# Side-chain replacements in a minibinder for fatty-acid and retinol-binding protein 1

The target was fatty-acid and retinol-binding protein 1 from *Haemonchus*.

Target sequence: MVRYTIPIVASLSFAFVAGFTDIPPDFKSVFPQHLHSFIGGLSESDKNILRDVAKNYDKYGSHEKVMAAIKEKSPELAEKVEHHYQMLMEKIKKLPPPAETFIMELWQTVRKTYIEAISGHKPTPDQLKAKGEQIISKYDALPESAKADLEKNFPYITKMMKDKDLPAKLAALPLN

Starting binder sequence: VSPAARRALRAFFALLAAGFEGPPEGYDPDDPDQPPEDELADRFWELFDRLLRELAEALREERQ

Predicted structure:
């Protein structure tokens, strides 16, 4: 259990703010309102803090260290980030254990891939393809009830897991 | 890794992470007035595709 508590929210908040400041209006209907509210409530100072932490994300080993770094610069921002994190964790906790484990492992794989890329260890196309094959294999091995709960709560992820072309699409990503 | 490539990688990571947020609050796929689940997911992945093409262009320009 403890090894699966790596923060999803901190990574999401850093990456989104660092790459985009607003969600395009045409896609407002596909994201939850609390995400729009969180992003829209960030000052430029808040965004700069999150960008700075995101630049050094590979230096933090835990959610607690990421949150401590944010809190040192802005206790108010750290509270907002923690609240967003708890909202997502409550959604994940409602999943049956096999589905919860899958989501946490998927997120950890995504996070690790990001850290490797920003550290100069860019994954090769073959490595990305293999990651896609492994993720789909784990998804397919889940009980049908766990798949149903994942589909209800994480439809974007489950759509991707059902795409037989996903490994090839990952290999074609322009990360090189 | 250049600053532009790092920004592009962060944007790519943000798109993947946004997929974990799930649908809007109160989304009910059984509601006939709401889009079907497949259609909602297709809209999300259309956004992903558009931003991925922008990322690819930015990375290509950096290497020029």
């Amino acid at each position: 259990m403890v090894r699966y508590t790596i923060p999803i929210v901190a990574s999401l908040s850093f990456a989104f703010v660092a790459g985009f400041t607003d969600i395009p209006p045409d896609f407002k209907s596909v994201f939850p309102q609390h995400l729009h509210s969180f992003i829209g409530g960030l000052s430029e100072s808040d965004k700069n803090i999150l960008r700075d932490v995101a630049k050094n994300y590979d230096k933090y080993g835990s959610h607690e260290k990421v949150m401590a770094a944010i809190k040192e610069k802005s206790p108010e921002l750290a509270e907002k980030v923690e609240h967003h994190y708890q909202m997502l964790m409550e959604k994940i906790k409602k999943l049956p254990p096999p589905a919860e484990t899958f989501i946490m492992e998927l997120w950890q794989t995504v996070r690790k891939t990001y850290i490797e890329a920003i550290s100069g260890h860019k994954p090769t196309p073959d490595q990305l393809k293999a990651k896609g094959e492994q993720i789909i294999s784990k998804y397919d091995a889940l009980p049908e009830s766990a798949k149903a709960d994942l589909e209800k709560n994480f439809p974007y992820i489950t759509k991707m897991m059902k795409d037989k072309d996903l490994p090839a699409k990952l290999a074609a990503l322009p990360l090189n | 890794v250049s600053p532009a490539a790092r920004r592009a990688l962060r944007a790519f990571f943000a798109l993947l992470a946004a997929g974990f947020e799930g649908p809007p609050e109160g989304y009910d796929p059984d509601d006939p007035d709401q889009p079907p689940e497949d259609e909602l997911a297709d809209r999300f992945w259309e956004l992903f595709d558009r931003l991925l093409r922008e990322l690819a262009e930015a990375l290509r320009e950096e290497r020029q």

All structures and binding outcomes described here were computed, and none was measured.

## The two helices and their connecting loop

The first mutant changed binder Glu21 to Leu and was predicted to bind worse. At the end of helix 1, the glutamate had hydrogen-bonded to target His34 and His84 and rested against Pro32 and Leu35. Leucine cannot make those side-chain bonds, which may explain why the mutant could not be placed reliably. The starting design remained the current lead.

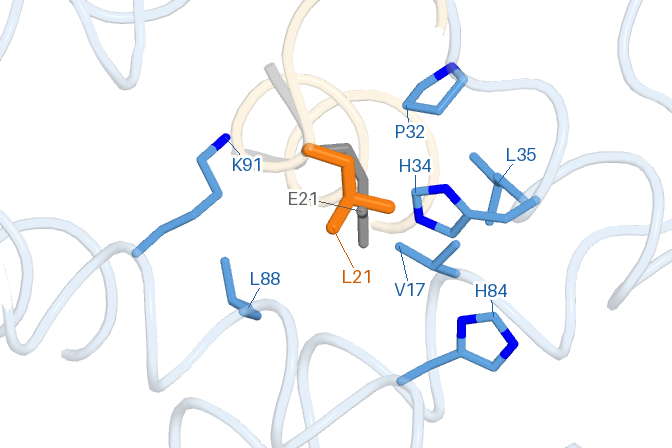
Glu21 to Leu near target His34 and His84, with the old side chain in gray, the new one in orange and target residues in blue. These views use one predicted model apiece and draw its polar contacts as dashes; the discussion ignores those that don't recur across predictions.

Changing Glu37 to Gln and Ala41 to Thr, early in helix 2, gave a predicted gain, and this mutant became the current lead. Glutamine kept the contact with target Pro155 without placing a negative charge beside target Glu151. Threonine touched target Lys159, as alanine had, and also reached Pro155 and Tyr156. Either reduced repulsion or fuller packing could have contributed.

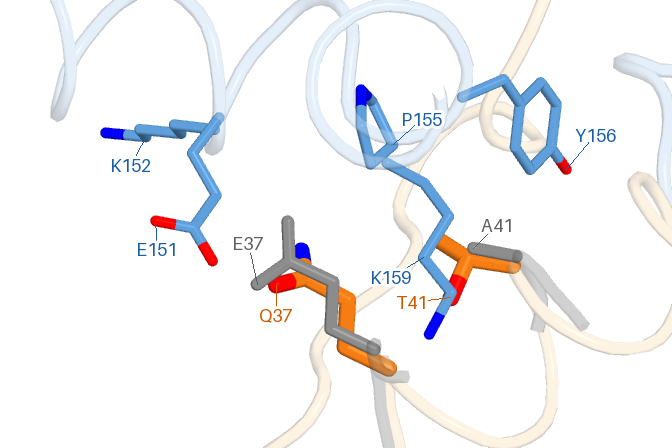
Ala41 to Thr and Glu37 to Gln beside target Glu151, Pro155, Tyr156 and Lys159.

Combining Leu9 to Val, Phe12 to Met, Ala14 to Glu and Thr41 to Phe brought a large predicted loss. In the current lead, binder Leu9 touched target Tyr114, Ala117 and Leu175, Phe12 touched target Leu173, and Ala14 touched target Phe20. With no dependable model of the new complex, the loss could not be traced to one replacement.

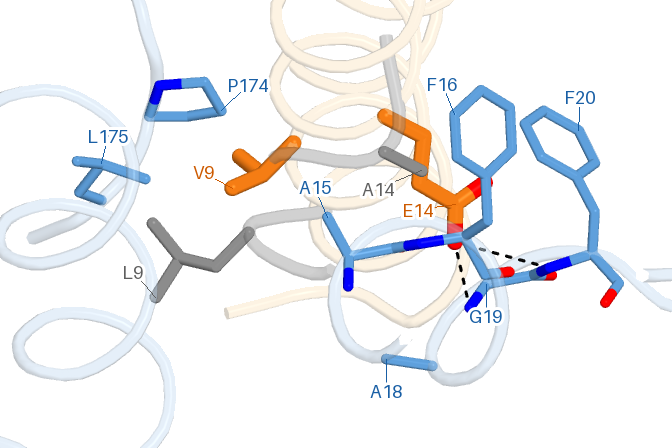
Ala14 to Glu and Leu9 to Val, with target Phe16, Phe20 and Leu175.

With Ala14 to Glu and Leu15 to Val, predicted affinity was far lower. Both original residues had rested on target Phe20, and the mutant's position was uncertain. A charge beside that ring may have been costly, although valine, which favors helices less than leucine, could also have mattered.

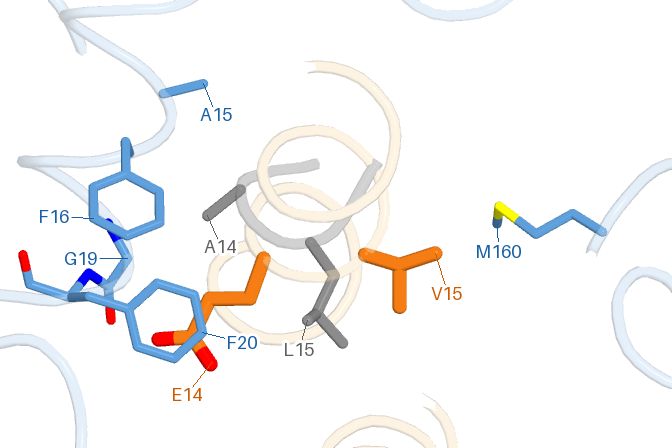
Ala14 to Glu and Leu15 to Val, overlaid on the earlier design's pose near target Phe16 and Phe20.

The mutant carrying Glu21 to Pro and Phe48 to Val was predicted to bind much worse. It too lacked a trustworthy binding arrangement. Proline could not reproduce the glutamate's hydrogen bond to target His84 and may have distorted the helix end. Binder Phe48 had no consistent target contact, but might have supported the binder's fold.

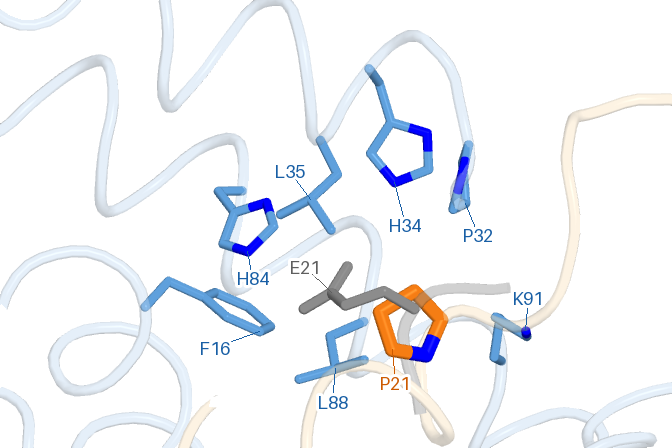
Glu21 to Pro near target His34, Leu35 and His84.

## The face of helix 1 and the loop

Predicted binding was reduced by Phe13 to Gln together with Glu25 to Asp. The phenylalanine had lain against target Ala15, Val110 and Tyr114, whereas polar glutamine reached only Tyr114. In the loop, the shorter aspartate kept a hydrogen bond to target His34 but lost those to the backbone of Gln33 and His34.

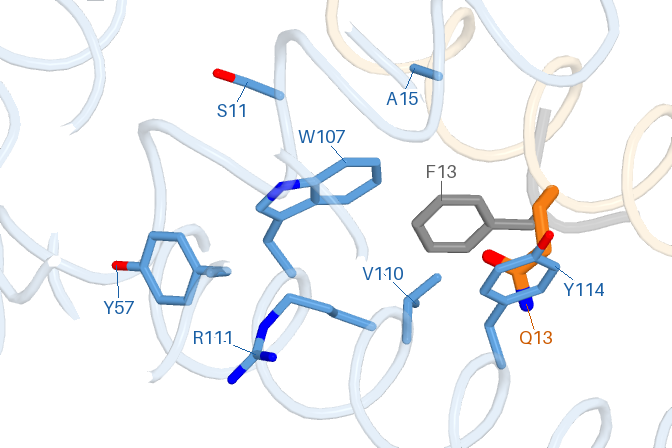
Phe13 to Gln near target Ala15, Val110 and Tyr114.

Gly19 to Leu with Phe48 to Tyr left predicted binding essentially unchanged, so the current lead was retained. Glycine had only grazed target Tyr156 and Ile157, while leucine reached Met160. Binder Phe20, however, lost touch with target Phe154, perhaps offsetting the added packing. Tyrosine at 48, like phenylalanine, made no lasting target contact.

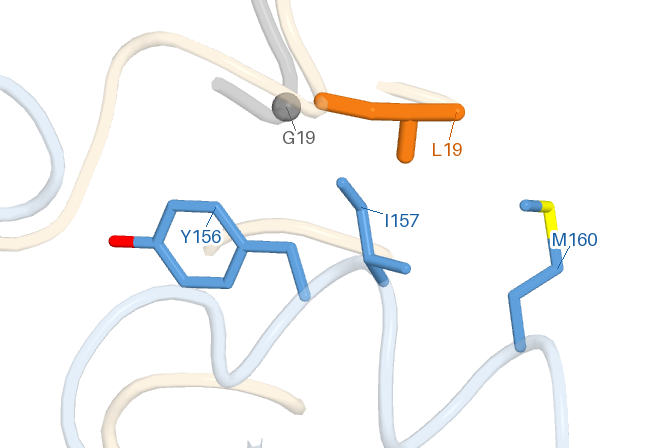
Gly19 to Leu near target Tyr156, Ile157 and Met160.

A mutant with Ser2 to Tyr, Phe12 to Glu, Glu25 to Gln and Leu47 to Tyr was far inferior by the computed score. The replacements put a charge where binder Phe12 had met target Leu173, neutralized the loop's partner for target His34, and enlarged a residue that had touched target Pro24, Phe27 and Phe31. Ser2 had no regular partner. No reliable complex emerged to separate these effects.

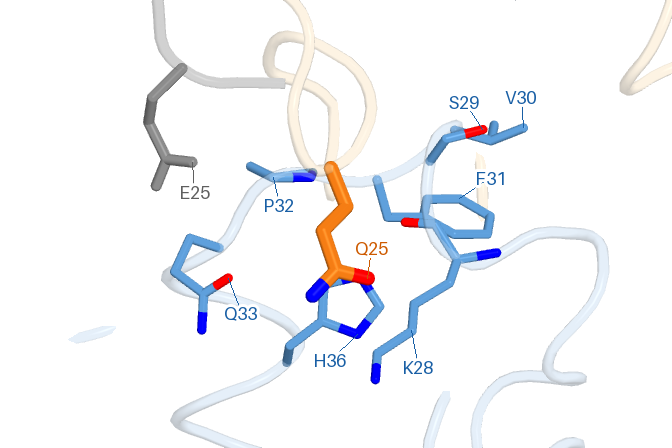
Glu25 to Gln, superimposed on the earlier design's pose near target Pro32 and Gln33.

Arg10 to Asp, Gly19 to Ala, Glu21 to Tyr and Glu25 to Asp together improved predicted binding, and all were carried forward in the current lead. Binder Tyr21 hydrogen-bonded to target His84 and spread across Phe16, Pro32, His34, Leu35 and Leu88. Unlike leucine or proline, tyrosine offered both a broad surface and a polar tip, a plausible advantage here.

Binder Asp10 hydrogen-bonded to target Tyr114, which arginine had simply leaned on. Ala19 made only light contact, Asp25 kept the bond to target His34, and the backbone of binder Phe20 gained a bond to target Lys91. No replacement could be credited alone.

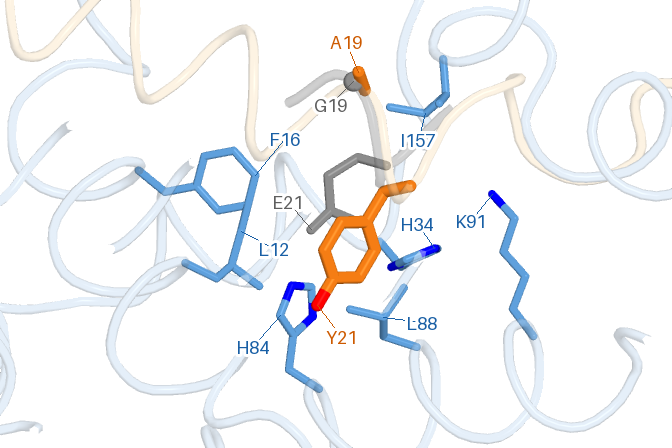
Glu21 to Tyr and Gly19 to Ala, with target Phe16, His34, His84, Leu88 and Ile157.

## The hydrophobic contacts of both helices

Phe20 to Leu with Arg50 to Ala produced a predicted loss. The binder's ring had nestled among target Ile103, Leu106, Trp107, Phe154 and Ile157. Leucine gained Leu88 but lost Leu106, suggesting a different, possibly looser fit. Alanine at 50 also gave up the arginine's contacts with target Pro24 and Phe27.

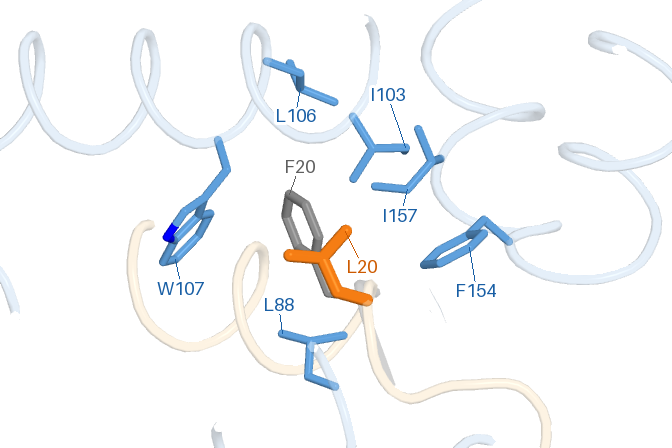
Phe20 to Leu among target Ile103, Leu106, Trp107 and Phe154.

After Ala14 to Val and Phe44 to Glu, predicted affinity was much lower. Alanine had fitted against target Phe16, Gly19 and Phe20, but the branched valine touched only Gly19. On helix 2, glutamate kept target Tyr156 and lost Phe31 and Met160. Crowding at 14 and a charge on a hydrophobic patch at 44 were both plausible causes.

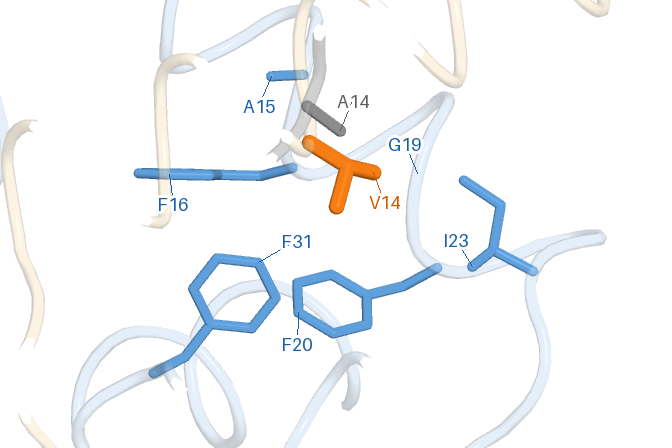
Ala14 to Val near target Phe16, Gly19 and Phe20.

The single replacement Leu40 to Asp caused a large predicted loss. Leucine had merely brushed target Tyr156, whereas aspartate packed against it, and binder Thr41 lost contact with target Pro155. These small shifts did not explain the size of the effect. Partly burying a carboxylate may have been costly.

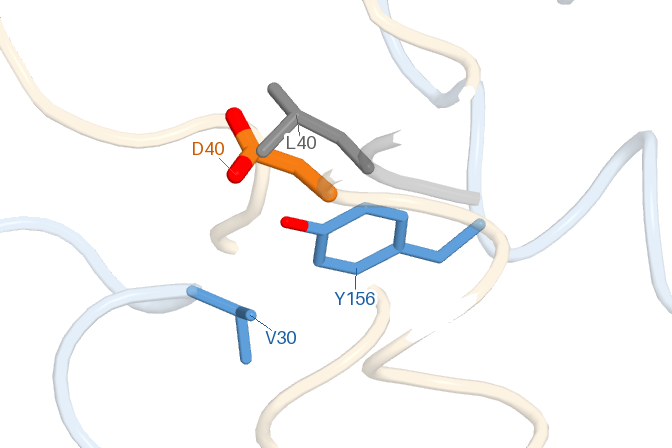
Leu40 to Asp beside target Val30 and Tyr156.

The combination of Arg7 to Asn, Phe13 to Met, Thr41 to Asp and Ala56 to Trp was predicted to bind far worse. Methionine kept target Val110 and Tyr114 but lost Thr113. Aspartate kept target Lys159 but lost Pro155 and Tyr156. Trp56 settled against target Pro174, and position 7 remained peripheral. Thinner packing on both helices may have outweighed the tryptophan's contact.

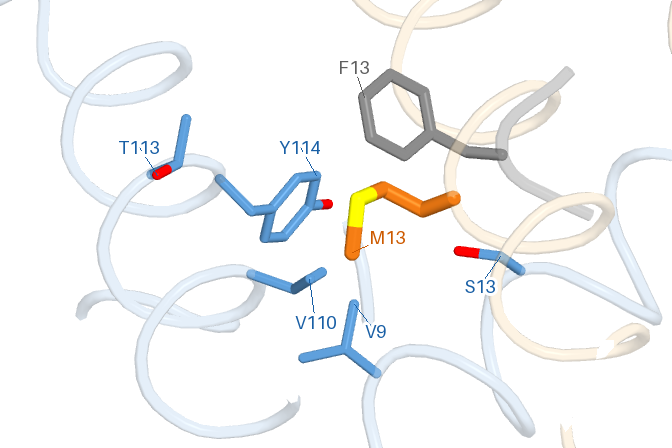
Phe13 to Met near target Val110, Thr113 and Tyr114.

## Helix 2 and the middle of helix 1

Changing only Trp45 to Lys gave higher predicted affinity, making this mutant the current lead. Tryptophan had lain against target Lys159, Met160, Asp163 and Lys169. Lysine preserved the packing on Lys159 and Met160 and formed a salt bridge with Asp163. That pairing probably outweighed the like charges now close together: binder Lys45 near target Lys169, and binder Asp49 near target Asp163.

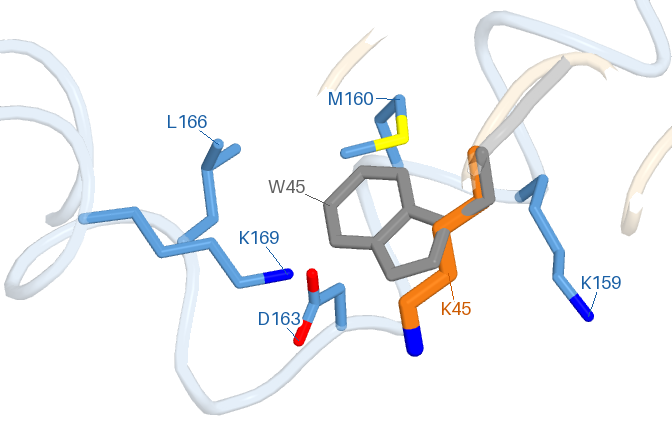
Trp45 to Lys near target Lys159, Met160, Asp163 and Lys169.

Phe13 to Ala, Ala17 to Val, Asp25 to Glu and Gln37 to Arg jointly reduced predicted binding. Alanine at 13 lost target Val110 and Thr113, while Val17 exchanged target Phe16 for Leu12, Ala15 and Trp107. Glu25 bonded to the backbone of target Gln33 and His34. Arg37 formed a salt bridge with target Glu151, but the bridge from binder Lys45 to target Asp163 disappeared.

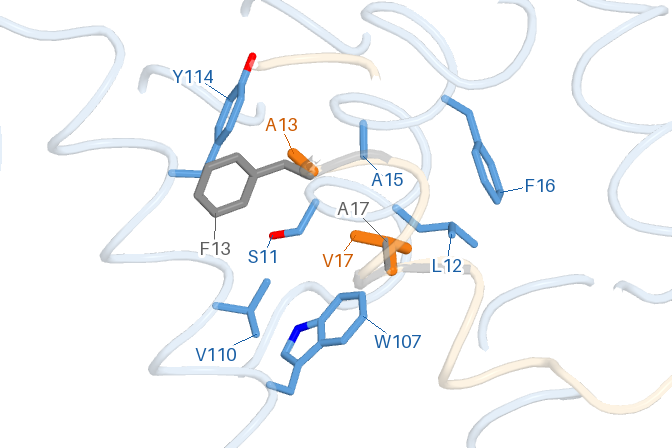
Ala17 to Val and Phe13 to Ala, with target Phe16, Trp107, Val110 and Tyr114.

The mutant with Ala11 to Val and Phe13 to Leu was inferior by the computed score. Valine reached target Asp22 and Ile23, where alanine had only skimmed Gly19. Leucine, like glutamine and alanine before it, retained just target Tyr114. This suggested that position 13 needed the ring's breadth as well as its hydrophobicity.

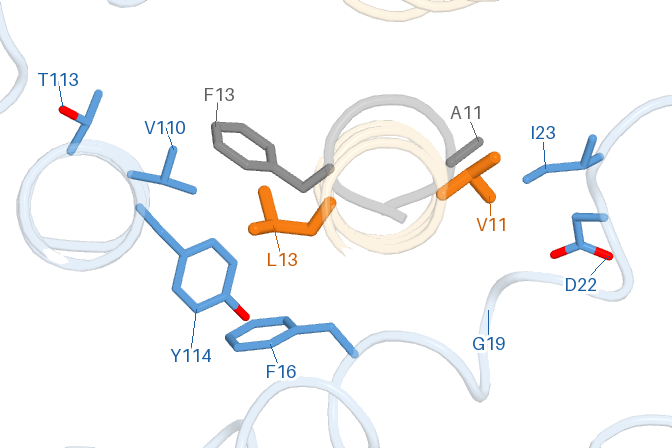
Phe13 to Leu and Ala11 to Val, with target Asp22, Ile23, Val110 and Tyr114.

Ala56 to Met made no appreciable difference to predicted binding and was not kept. Late in helix 2, methionine packed against target Ala172 and Leu173, which alanine had hardly reached. Extra contact at this edge apparently counted for little.

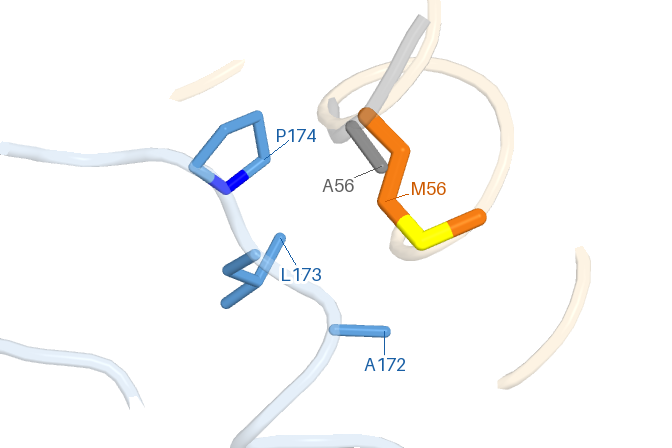
Ala56 to Met beside target Ala172, Leu173 and Pro174.

Leu15 to Met, Leu40 to Glu, Arg43 to Glu and Leu47 to Phe together led to a large predicted loss. Met15 lost target Phe31, and Glu40 made only slight contact with target Tyr156. Glu43 kept the hydrogen bond to target Ser29 but lost that to the Asp26 backbone. Phe47 extended its contacts from target Phe27 to Pro24 and Phe31. An acid at position 40 was again a suspect, given the result with aspartate alone.

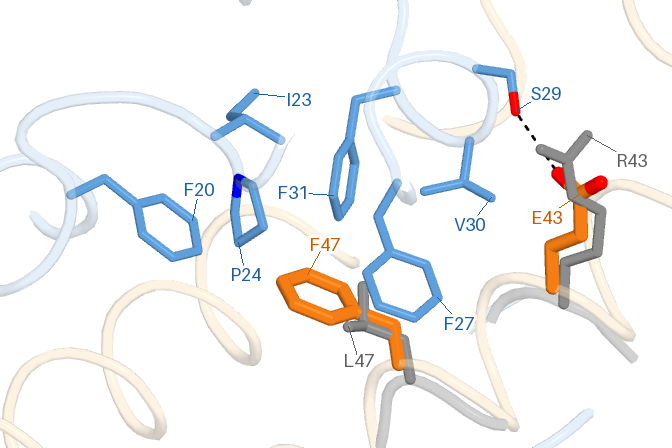
Leu47 to Phe and Arg43 to Glu, with target Pro24, Phe27, Ser29 and Phe31.

## The complete interface

The best design was the mutant that introduced Lys45. It also carried Asp10, Ala19, Tyr21, Asp25, Gln37 and Thr41, had a confidently modelled interface, and was predicted to bind far better than the starting design.

Final binder sequence: VSPAARRALDAFFALLAAAFYGPPDGYDPDDPDQPPQDELTDRFKELFDRLLRELAEALREERQ

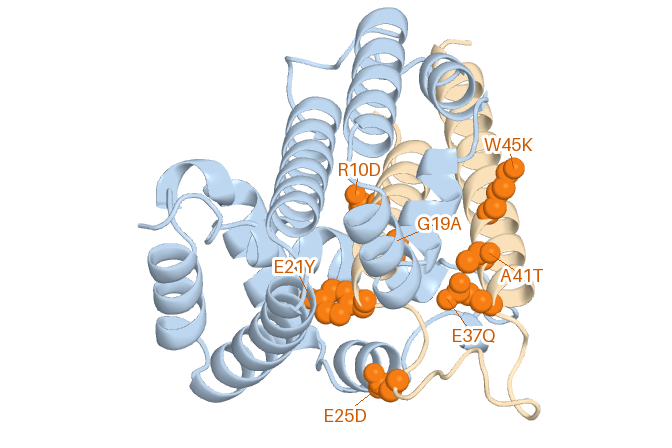
The whole final complex, with the target in pale blue, the binder in pale orange and side chains that differ from the start as orange spheres.

On helix 1, the predictions favored aromatic binder residues: Phe13 against target Val110, Thr113 and Tyr114, Phe20 against Leu106 and Trp107, and Tyr21, with its hydrogen-bonding tip, near His84. They also favored a small alanine at 14, while Asp10 and the loop's Asp25 supplied hydrogen bonds to target Tyr114 and His34. These preferences came from combined replacements and were therefore tentative.

On helix 2, the predictions favored uncharged Gln37 and Thr41 beside target Pro155, hydrophobic Leu40 and Phe44 against target Tyr156, and Lys45 paired with target Asp163. The clearest evidence, from single replacements, supported lysine at 45 and argued against aspartate at 40 and leucine at 21. Smaller side chains at 13 or 20, larger ones at 14, proline at 21 and acids at 12, 41 or 44 all accompanied predicted losses and appeared best avoided.